# Substitutions in a nanobody modelled against a Sphingomonas protein

Target, a polyhydroxyalkanoic acid system family protein from Sphingomonas: MSVPVTIDVPHSLGRDRARERMKARVGDLAGHMPGAVGEVHASWPSDYEMALEIGVMGQRIPARMEVQDTVVRVHVSLPPMLAMFSGMIGAAVRSGGEKMLEDHSKA

Starting nanobody (VHH): EVQLVESGGGLVQPGGSLRLSCAASGGSSSNGLYGWFRQAPGKEREFVAAIMAAFGMTAYADSVKGRFTISADNSKNTAYLQMNSLKPEDTAVYYCAKGRGNNYDDWGQGTLVTVSS

Co-folded model of the target and the binder:
């Protein structure tokens, strides 16, 4: 049984630049996460949809990102023992995603 | 296999404070996910607080928010529950648990907290 969490991460890159940024940075995801995070596996089922499997505490946590022009919509499925943290997890995903998708050419 | 030992329970007057400890030993669990649960006589076990220390995340039952604080010391493999402003309804056996897989799978034997005049 899993608990769905949906997070919209706003950005100003446009969907093509956002997609390229995500492709470039997906390999760095494990390095930006606490040591409790194990393997991160990524795939692209379609041109603007990325699928992740994140190893955390012996669990595989599936996440799916829909890349859009002004937002990346993130869907995470949490195991029941982490459900009490869903609000904090959502906030962390939004904050981290905004940083990843930051438009450095504009201040 | 992980062994969990709670300590710090006892008798305290309403409005008082106690600090519970949960020492983990054995096994290779280093994820820092600890939970505190409690069971009053004649009632079902209920969630009190949880910490996912590796991510700096905490969660609390509504009945204890603002009064209880969970923390962890990873160097000692120990979690703590600071209980302030205690009420008679906090009287229960308090259990520490660690998460593994989908569930809280490892449990201590419990420590009794009695809040009474």
């Amino acid at each position: 049984m899993s608990v769905p969490v949906t997070i919209d991460v706003p950005h100003s890159l446009g969907r093509d630049r956002a997609r390229e940024r995500m492709k470039a940075r997906v390999g760095d995801l494990a390095g930006h996460m606490p040591g409790a995070v194990g393997e991160v596996h990524a795939s692209w089922p379609s041109d603007y949809e990325m699928a992740l499997e994140i190893g955390v505490m012996g669990q595989r946590i599936p996440a799916r990102m829909e890349v859009q022009d002004t937002v990346v919509r993130v869907h995470v499925s949490l195991p029941p023992m982490l459900a009490m943290f869903s609000g904090m997890i959502g906030a962390a995903v939004r904050s981290g995603g905004e940083k990843m998708l930051e438009d450095h050419s504009k201040a | 296999e992980v062994q969990l030992v709670e300590s710090g329970g006892g008798l305290v007057q309403p409005g008082g404070s106690l600090r519970l400890s949960c020492a983990a030993s054995g096994g290779s669990s280093s994820n820092g996910l600890y939970g505190w649960f409690r069971q009053a006589p004649g009632k079902e076990r209920e969630f009190v607080a949880a910490i996912m220390a590796a991510f700096g995340m905490t969660a609390y039952a509504d009945s204890v928010k603002g009064r209880f604080t969970i923390s962890a010391d990873n160097s000692k493999n120990t979690a703590y529950l600071q209980m302030n402003s205690l009420k008679p309804e906090d009287t229960a056996v308090y259990y520490c648990a660690k998460g593994r897989g989908n569930n809280y799978d490892d449990w201590g034997q419990g420590t009794l907290v009695t809040v009474s005049s």

The site is largely hydrophobic, combining the target's helical M81, L82, M84, F85, M88 and I89 with strand residues V56 and Q59 and loop residues around A36 and M57. All three binder CDRs touch it. Numbering is sequential along each chain rather than by an antibody scheme, and every substitution is in the binder. All structures and binding effects are computed, not measured.

## M57→L + R100→G + N103→G

Binder M57 in CDR2 packs against target F85, M88 and I89, while R100 and N103 in CDR3 graze target M81. For this mutant, predicted affinity declines. No reliable pose emerges, though two added glycines may leave CDR3 too flexible.

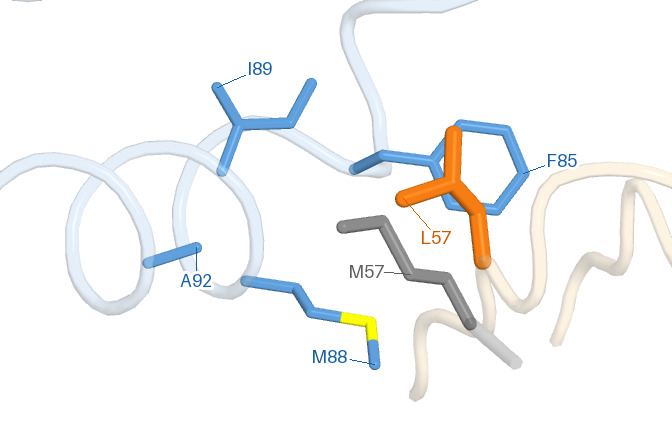
M57→L beside target F85, M88, I89 and A92, with the old side chain gray, the new one orange and target residues blue. These views use one predicted model apiece and draw its polar contacts as dashes; only those that persist from model to model count as bonds in the text.

## L33→I + Y104→W

L33 in CDR1 contacts target M81 and F85, and Y104 in CDR3 contacts target M81 and M84. The pair renders the binder stickier in the model and is carried forward. Both positions keep their partners, I33 takes over from binder N31 against target M57, and binder G101 gains a backbone hydrogen bond to target M81. The branched chain and larger ring may fit the methionines better, although their effects cannot be separated.

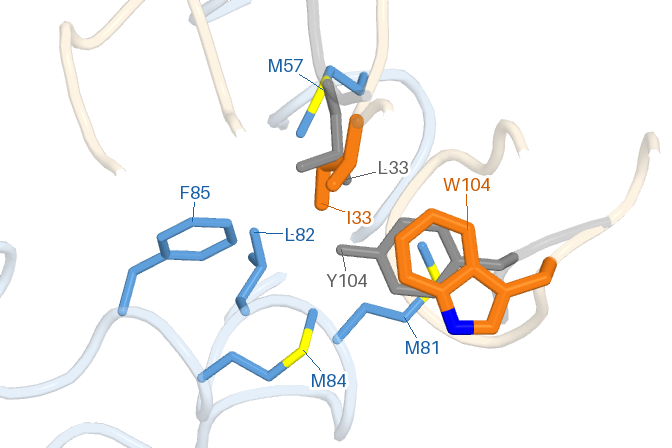
L33→I + Y104→W with target M57, M81, L82, M84 and F85.

## G56→L + A59→F + G101→F

In CDR2, G56 skims target M88 and A59 rests on target M84 and F85, while G101 makes its backbone bond to target M81. With these substitutions, the binder's hold is expected to loosen greatly. No dependable pose is found, perhaps because three bulky groups crowd a close interface.

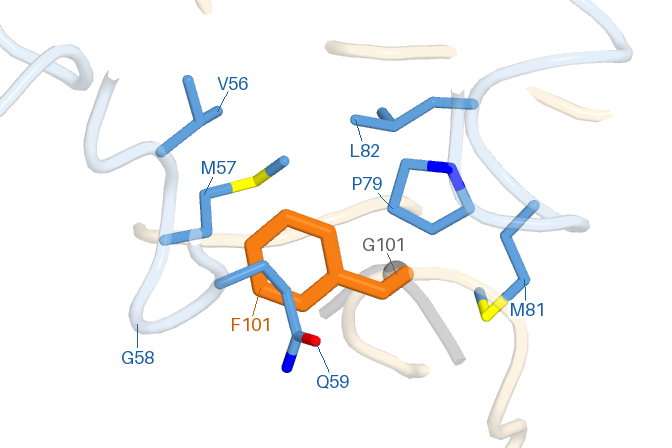
G101→F laid onto the earlier design's pose, near target V56 to Q59, P79, M81 and L82.

## G99→L + N102→D

In CDR3, G99 grazes target M81 and N102 hydrogen-bonds to target Q59. Predicted affinity falls. D102 keeps that bond and L99 packs on target M81, but binder I33 and G101 lose their contacts with this methionine, and binder A50 leaves target M84. The leucine may displace more useful partners.

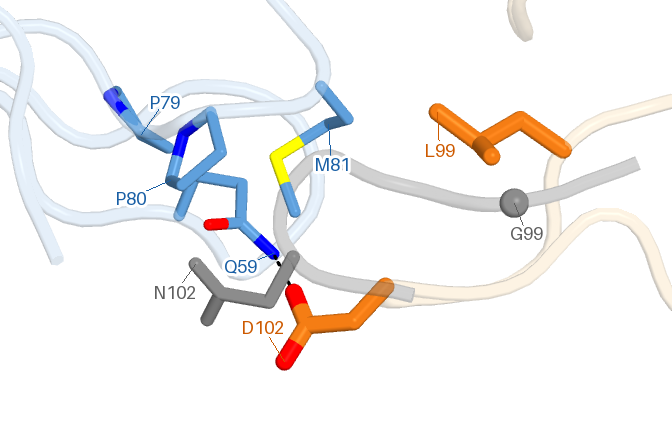
N102→D + G99→L with target Q59, P79, P80 and M81.

## F55→Y + R100→A + N102→F

F55 in CDR2 covers target P34, A36, V37 and V56, R100 is peripheral, and N102 bonds to target Q59. The modelled binder is about as sticky as the best design so far. Y55 shifts its packing and hydrogen-bonds to the backbone of target A36, while F102 trades a hydrogen bond for packing on target Q59, P79 and P80. Gains and losses may cancel.

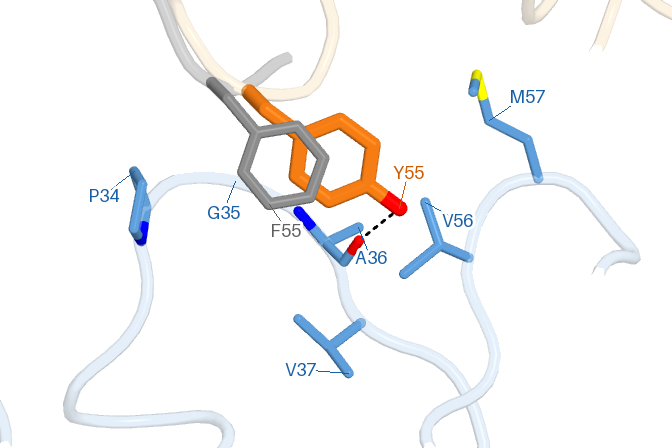
F55→Y with target P34 to V37, V56 and M57.

## I33→W + F55→I + N103→A

I33 sits against target M57, M81 and F85, F55 covers the loop around target A36, and N103 grazes target M81. The predicted hold loosens sharply. The complex cannot be placed reliably, and tryptophan is plausibly too large for the space around position 33.

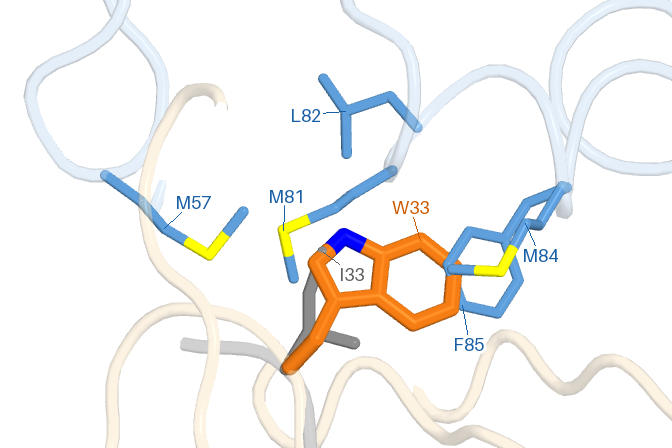
I33→W laid onto the earlier design's pose, near target M57, M81, L82, M84 and F85.

## G56→K + G101→Q + N103→G

G56 and N103 lie at the margins, and G101 bonds to the backbone of target M81. Computed affinity holds steady. Q101 packs on target Q59 in place of that bond, possibly an even exchange, while K56 and G103 remain marginal.

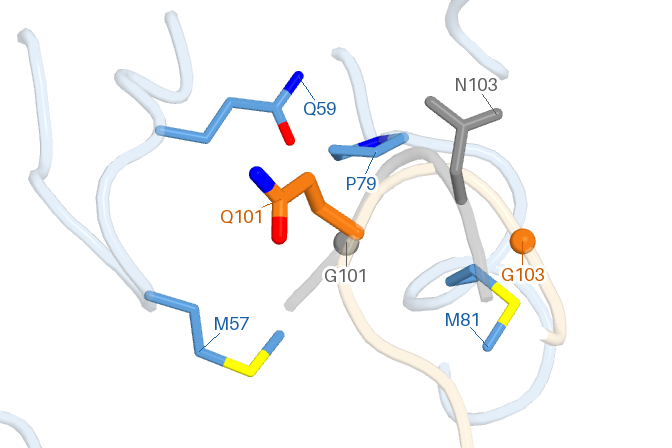
G101→Q + N103→G with target M57, Q59, P79 and M81.

## I33→F + T58→S + R100→K

I33 contacts target M57, M81 and F85, whereas T58 in CDR2 and R100 touch the target only lightly. The mutant is predicted to be less sticky. F33 reaches target L82 but gives up F85, binder M52 loses target M57, and the G101 backbone bond disappears. The ring probably disturbs neighbouring packing.

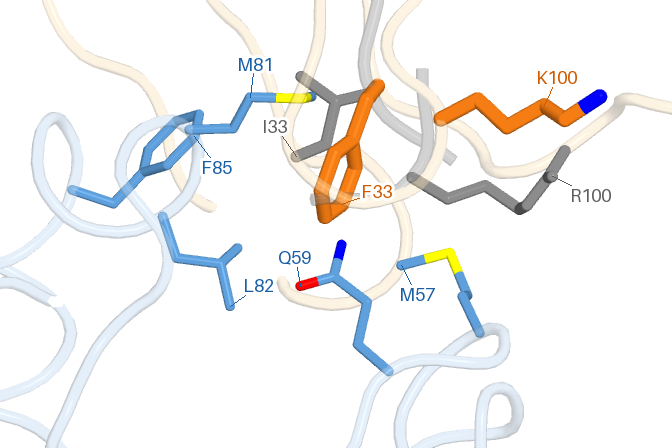
I33→F + R100→K with target M57, Q59, M81, L82 and F85.

## F55→S + G99→L + R100→E

F55 covers the loop around target A36, G99 grazes target M81, and R100 skims target M57, Q59 and M81. The hold is expected to become much looser. With no trustworthy pose, lost packing, crowding at 99 and charge reversal all remain possible causes.

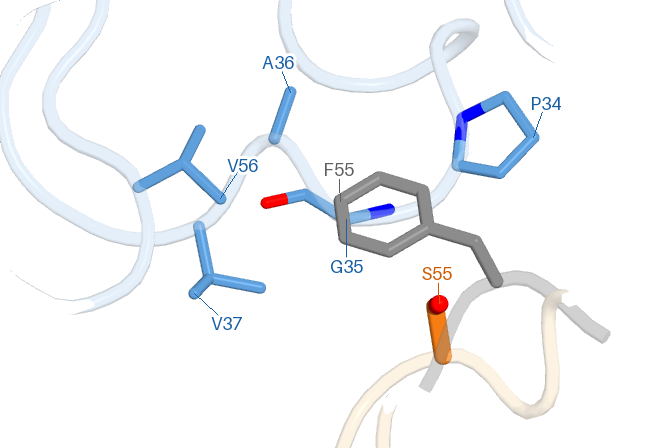
F55→S with target P34 to V37 and V56.

## M52→L + F55→L + M57→L

In CDR2, M52 contacts target M57 and F85, F55 covers the loop, and binder M57 meets target F85, M88 and I89. Predicted affinity is essentially unchanged. L52 and L57 retain these partners, as suits a swap between similar hydrophobic chains. L55 keeps only target P34 and A36, suggesting that the ring is dispensable.

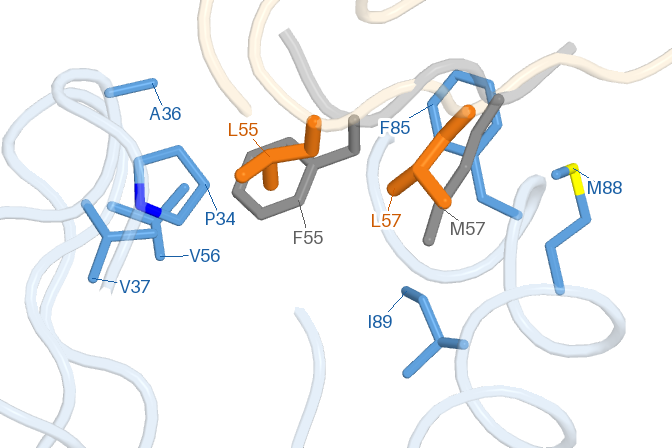
F55→L + M57→L with target P34, A36, V37, V56, F85, M88 and I89.

## I51→Y + T58→P + G99→L

I51 in CDR2 grazes target F85, T58 grazes target F85 and M88, and G99 skims target M81. The substitutions make the modelled binder less sticky. Y51 and P58 stay peripheral, and binder N31 gains target A36. L99 again packs on target M81 as binder I33 and G101 lose it, which supports the idea of competition for this residue.

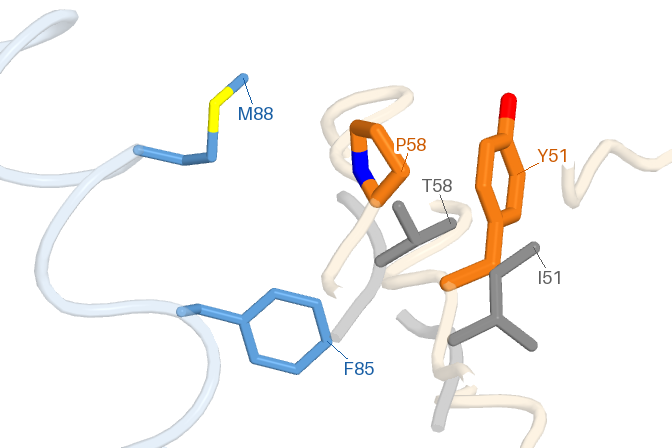
T58→P + I51→Y with target F85 and M88.

## I51→V + F55→P + G101→N

I51 is marginal, F55 lies on the loop around target A36, and G101 bonds to target M81. The predicted hold loosens. P55 makes no lasting contact and N101 loses the backbone bond, so two interactions apparently go without replacement.

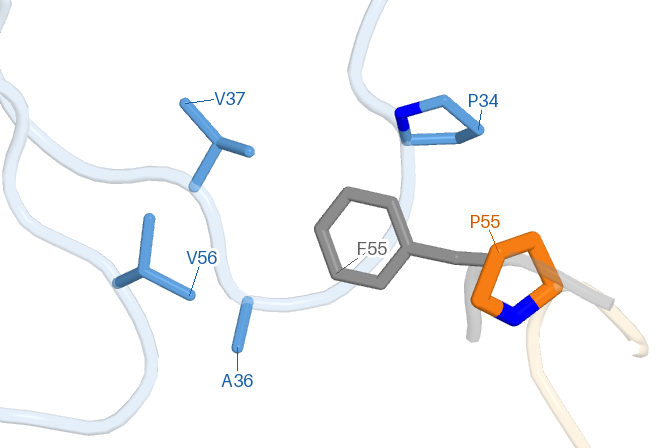
F55→P with target P34, A36, V37 and V56.

## A50→L + I51→Y + A59→W

A50 and A59 in CDR2 both rest on target M84 and F85, which I51 at most grazes. Computed affinity drops steeply. No credible pose results, perhaps because the larger side chains keep the target helix from settling against the binder.

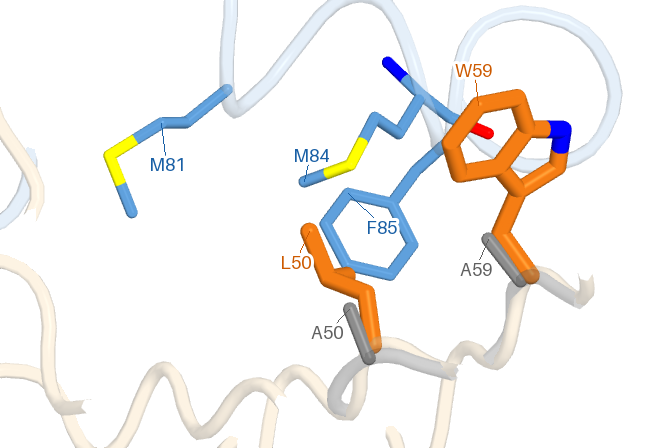
A59→W + A50→L laid onto the earlier design's pose, near target M81, M84 and F85.

## I33→V + F55→D + W104→E

I33 and W104 share target M81, and F55 covers the loop around target A36. The binder is predicted to be far less sticky. The pose is uncertain, but replacing two aromatic rings with acids likely suits these nonpolar surfaces poorly.

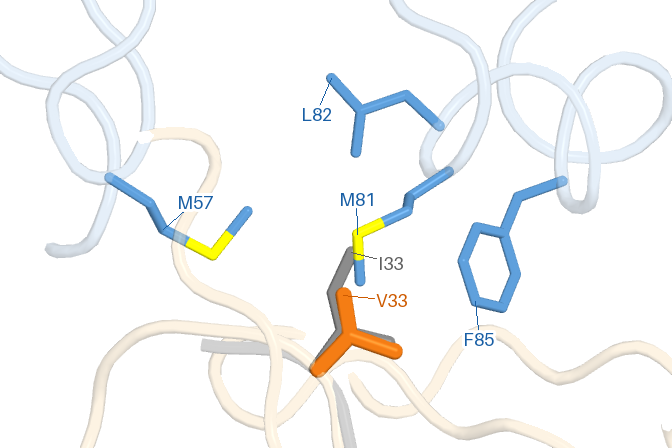
I33→V laid onto the earlier design's pose, near target M57, M81, L82 and F85.

## M52→Y + T58→L

M52 packs on target M57 and F85, and T58 skims target F85 and M88. The hold is expected to weaken. Y52 keeps target F85 and reaches L82, but both it and binder I33 lose target M57, while L58 adds no packing. A rigid ring may fit here less well than an aliphatic chain.

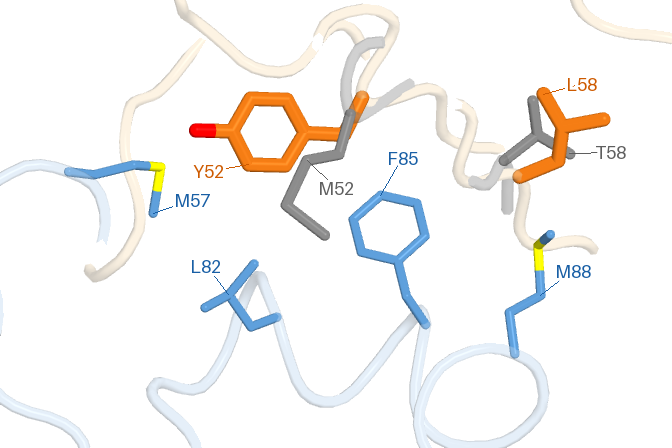
M52→Y + T58→L with target M57, L82, F85 and M88.

## A59→K + G101→L + N103→G

A59 rests on target M84 and F85, G101 bonds to target M81, and N103 grazes it. Predicted affinity improves, and this mutant becomes the best design so far. L101 keeps the backbone bond while packing on target V56, M57, Q59, P79 and L82. K59 retains target F85, although it and binder F47 and A50 lose target M84. Filling the hollow beside position 101 is the likeliest benefit, but no mutant isolates it.

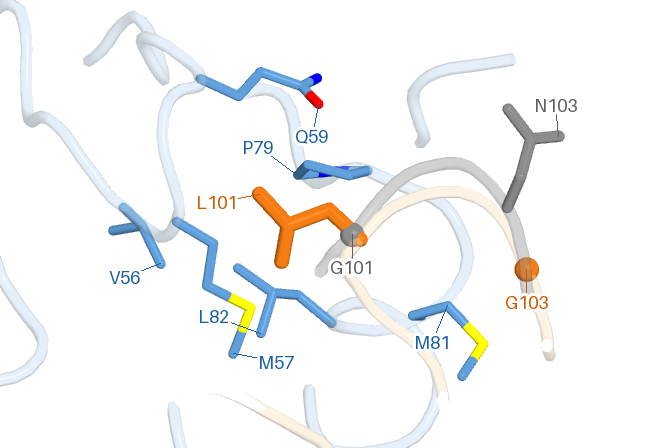
G101→L + N103→G with target V56, M57, Q59, P79, M81 and L82.

## N31→I + T58→Q

N31 in CDR1 skims target A36 and M57, and T58 skims target F85 and M88. The modelled binder is no more or less sticky. I31 packs on target M57 and Q58 stays marginal, so extra contact at this edge seems to offer little.

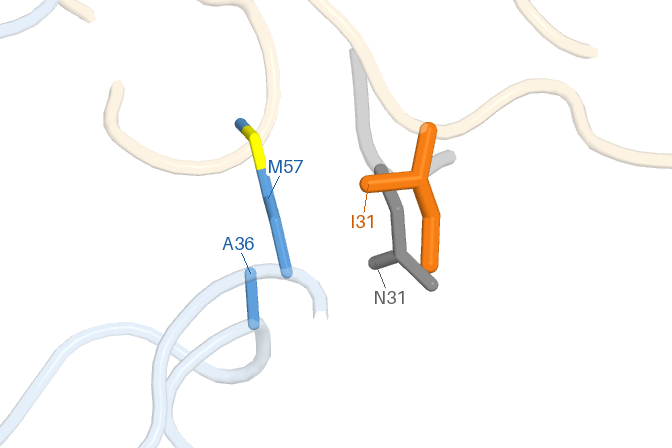
N31→I with target A36 and M57.

## N31→G + F55→A + T58→A

N31 and T58 are peripheral, while F55 now packs on target P34, A36 and V37. The predicted hold tightens, and all three substitutions are kept. G31 and A55 make little or no contact, and binder A54 settles on target A36. Binder A50 loses its packing on target F85, and binder N102 its bond to target Q59. Smaller side chains may let CDR2 sit closer, but the contacts do not clearly explain the gain.

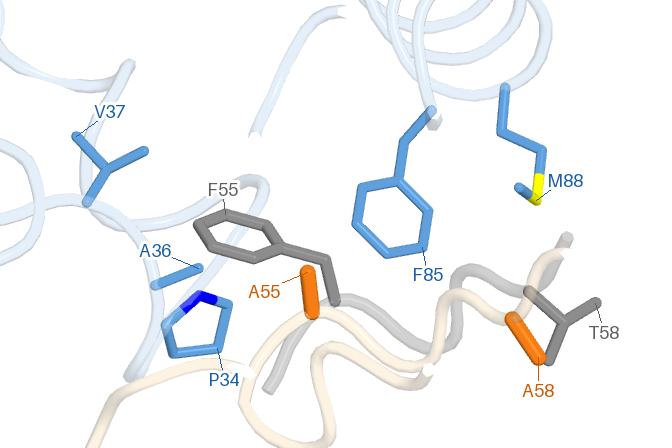
F55→A + T58→A with target P34, A36, V37, F85 and M88.

## G32→I + A50→W + M52→F

G32 in CDR1 grazes target M57, A50 lies near target M84 and F85, and M52 packs on target M57, L82 and F85. Computed affinity declines greatly. No reliable pose is obtained, consistent with overfilling the centre of the interface.

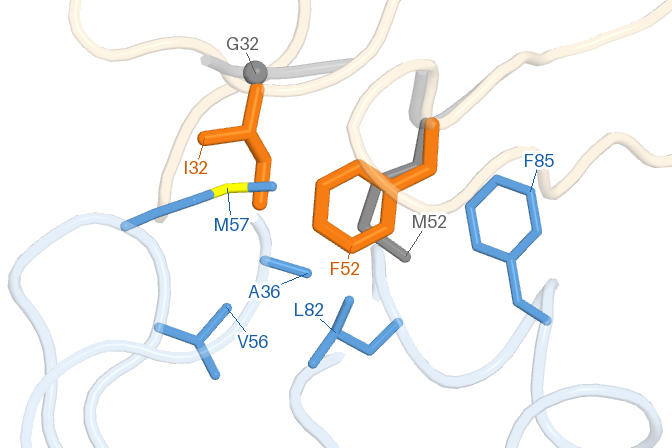
M52→F + G32→I laid onto the earlier design's pose, near target A36, V56, M57, L82 and F85.

## The final design and the target's preferences

The best design overall carries N31→G + L33→I + F55→A + T58→A + A59→K + G101→L + N103→G + Y104→W. It is predicted to bind far better than the start, although its modelled interface is only moderately certain.

Final sequence: EVQLVESGGGLVQPGGSLRLSCAASGGSSSGGIYGWFRQAPGKEREFVAAIMAAAGMAKYADSVKGRFTISADNSKNTAYLQMNSLKPEDTAVYYCAKGRLNGWDDWGQGTLVTVSS

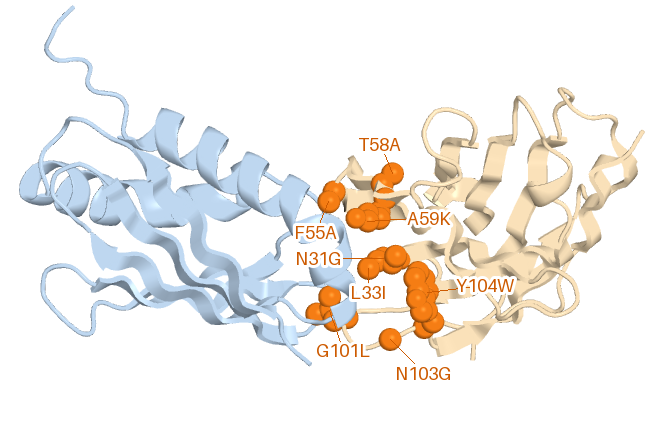
The final complex, with the target pale blue, the binder pale orange and side chains that differ from the start shown as orange spheres.

The predictions favor medium-sized aliphatic side chains around target M57, M81, L82 and F85. Binder I33 and M52 form this core, and binder M57 extends it to target M88 and I89, with leucine tolerated at 52 and 57. Binder L101 fills the space between the target's strand and helix while bonding to the backbone of target M81, against which binder W104 and its large ring also rest. Binder K59 packs on target F85 and R100 on target M57. Near target A36, small binder residues at 54 and 55 suffice in the final design.

The predictions disfavor aromatic rings at binder positions 33, 52 and 59, bulk at 50, leucine at 99, and acids replacing the rings at 55 and 104. Each appears only alongside other substitutions, so these are trends rather than isolated effects.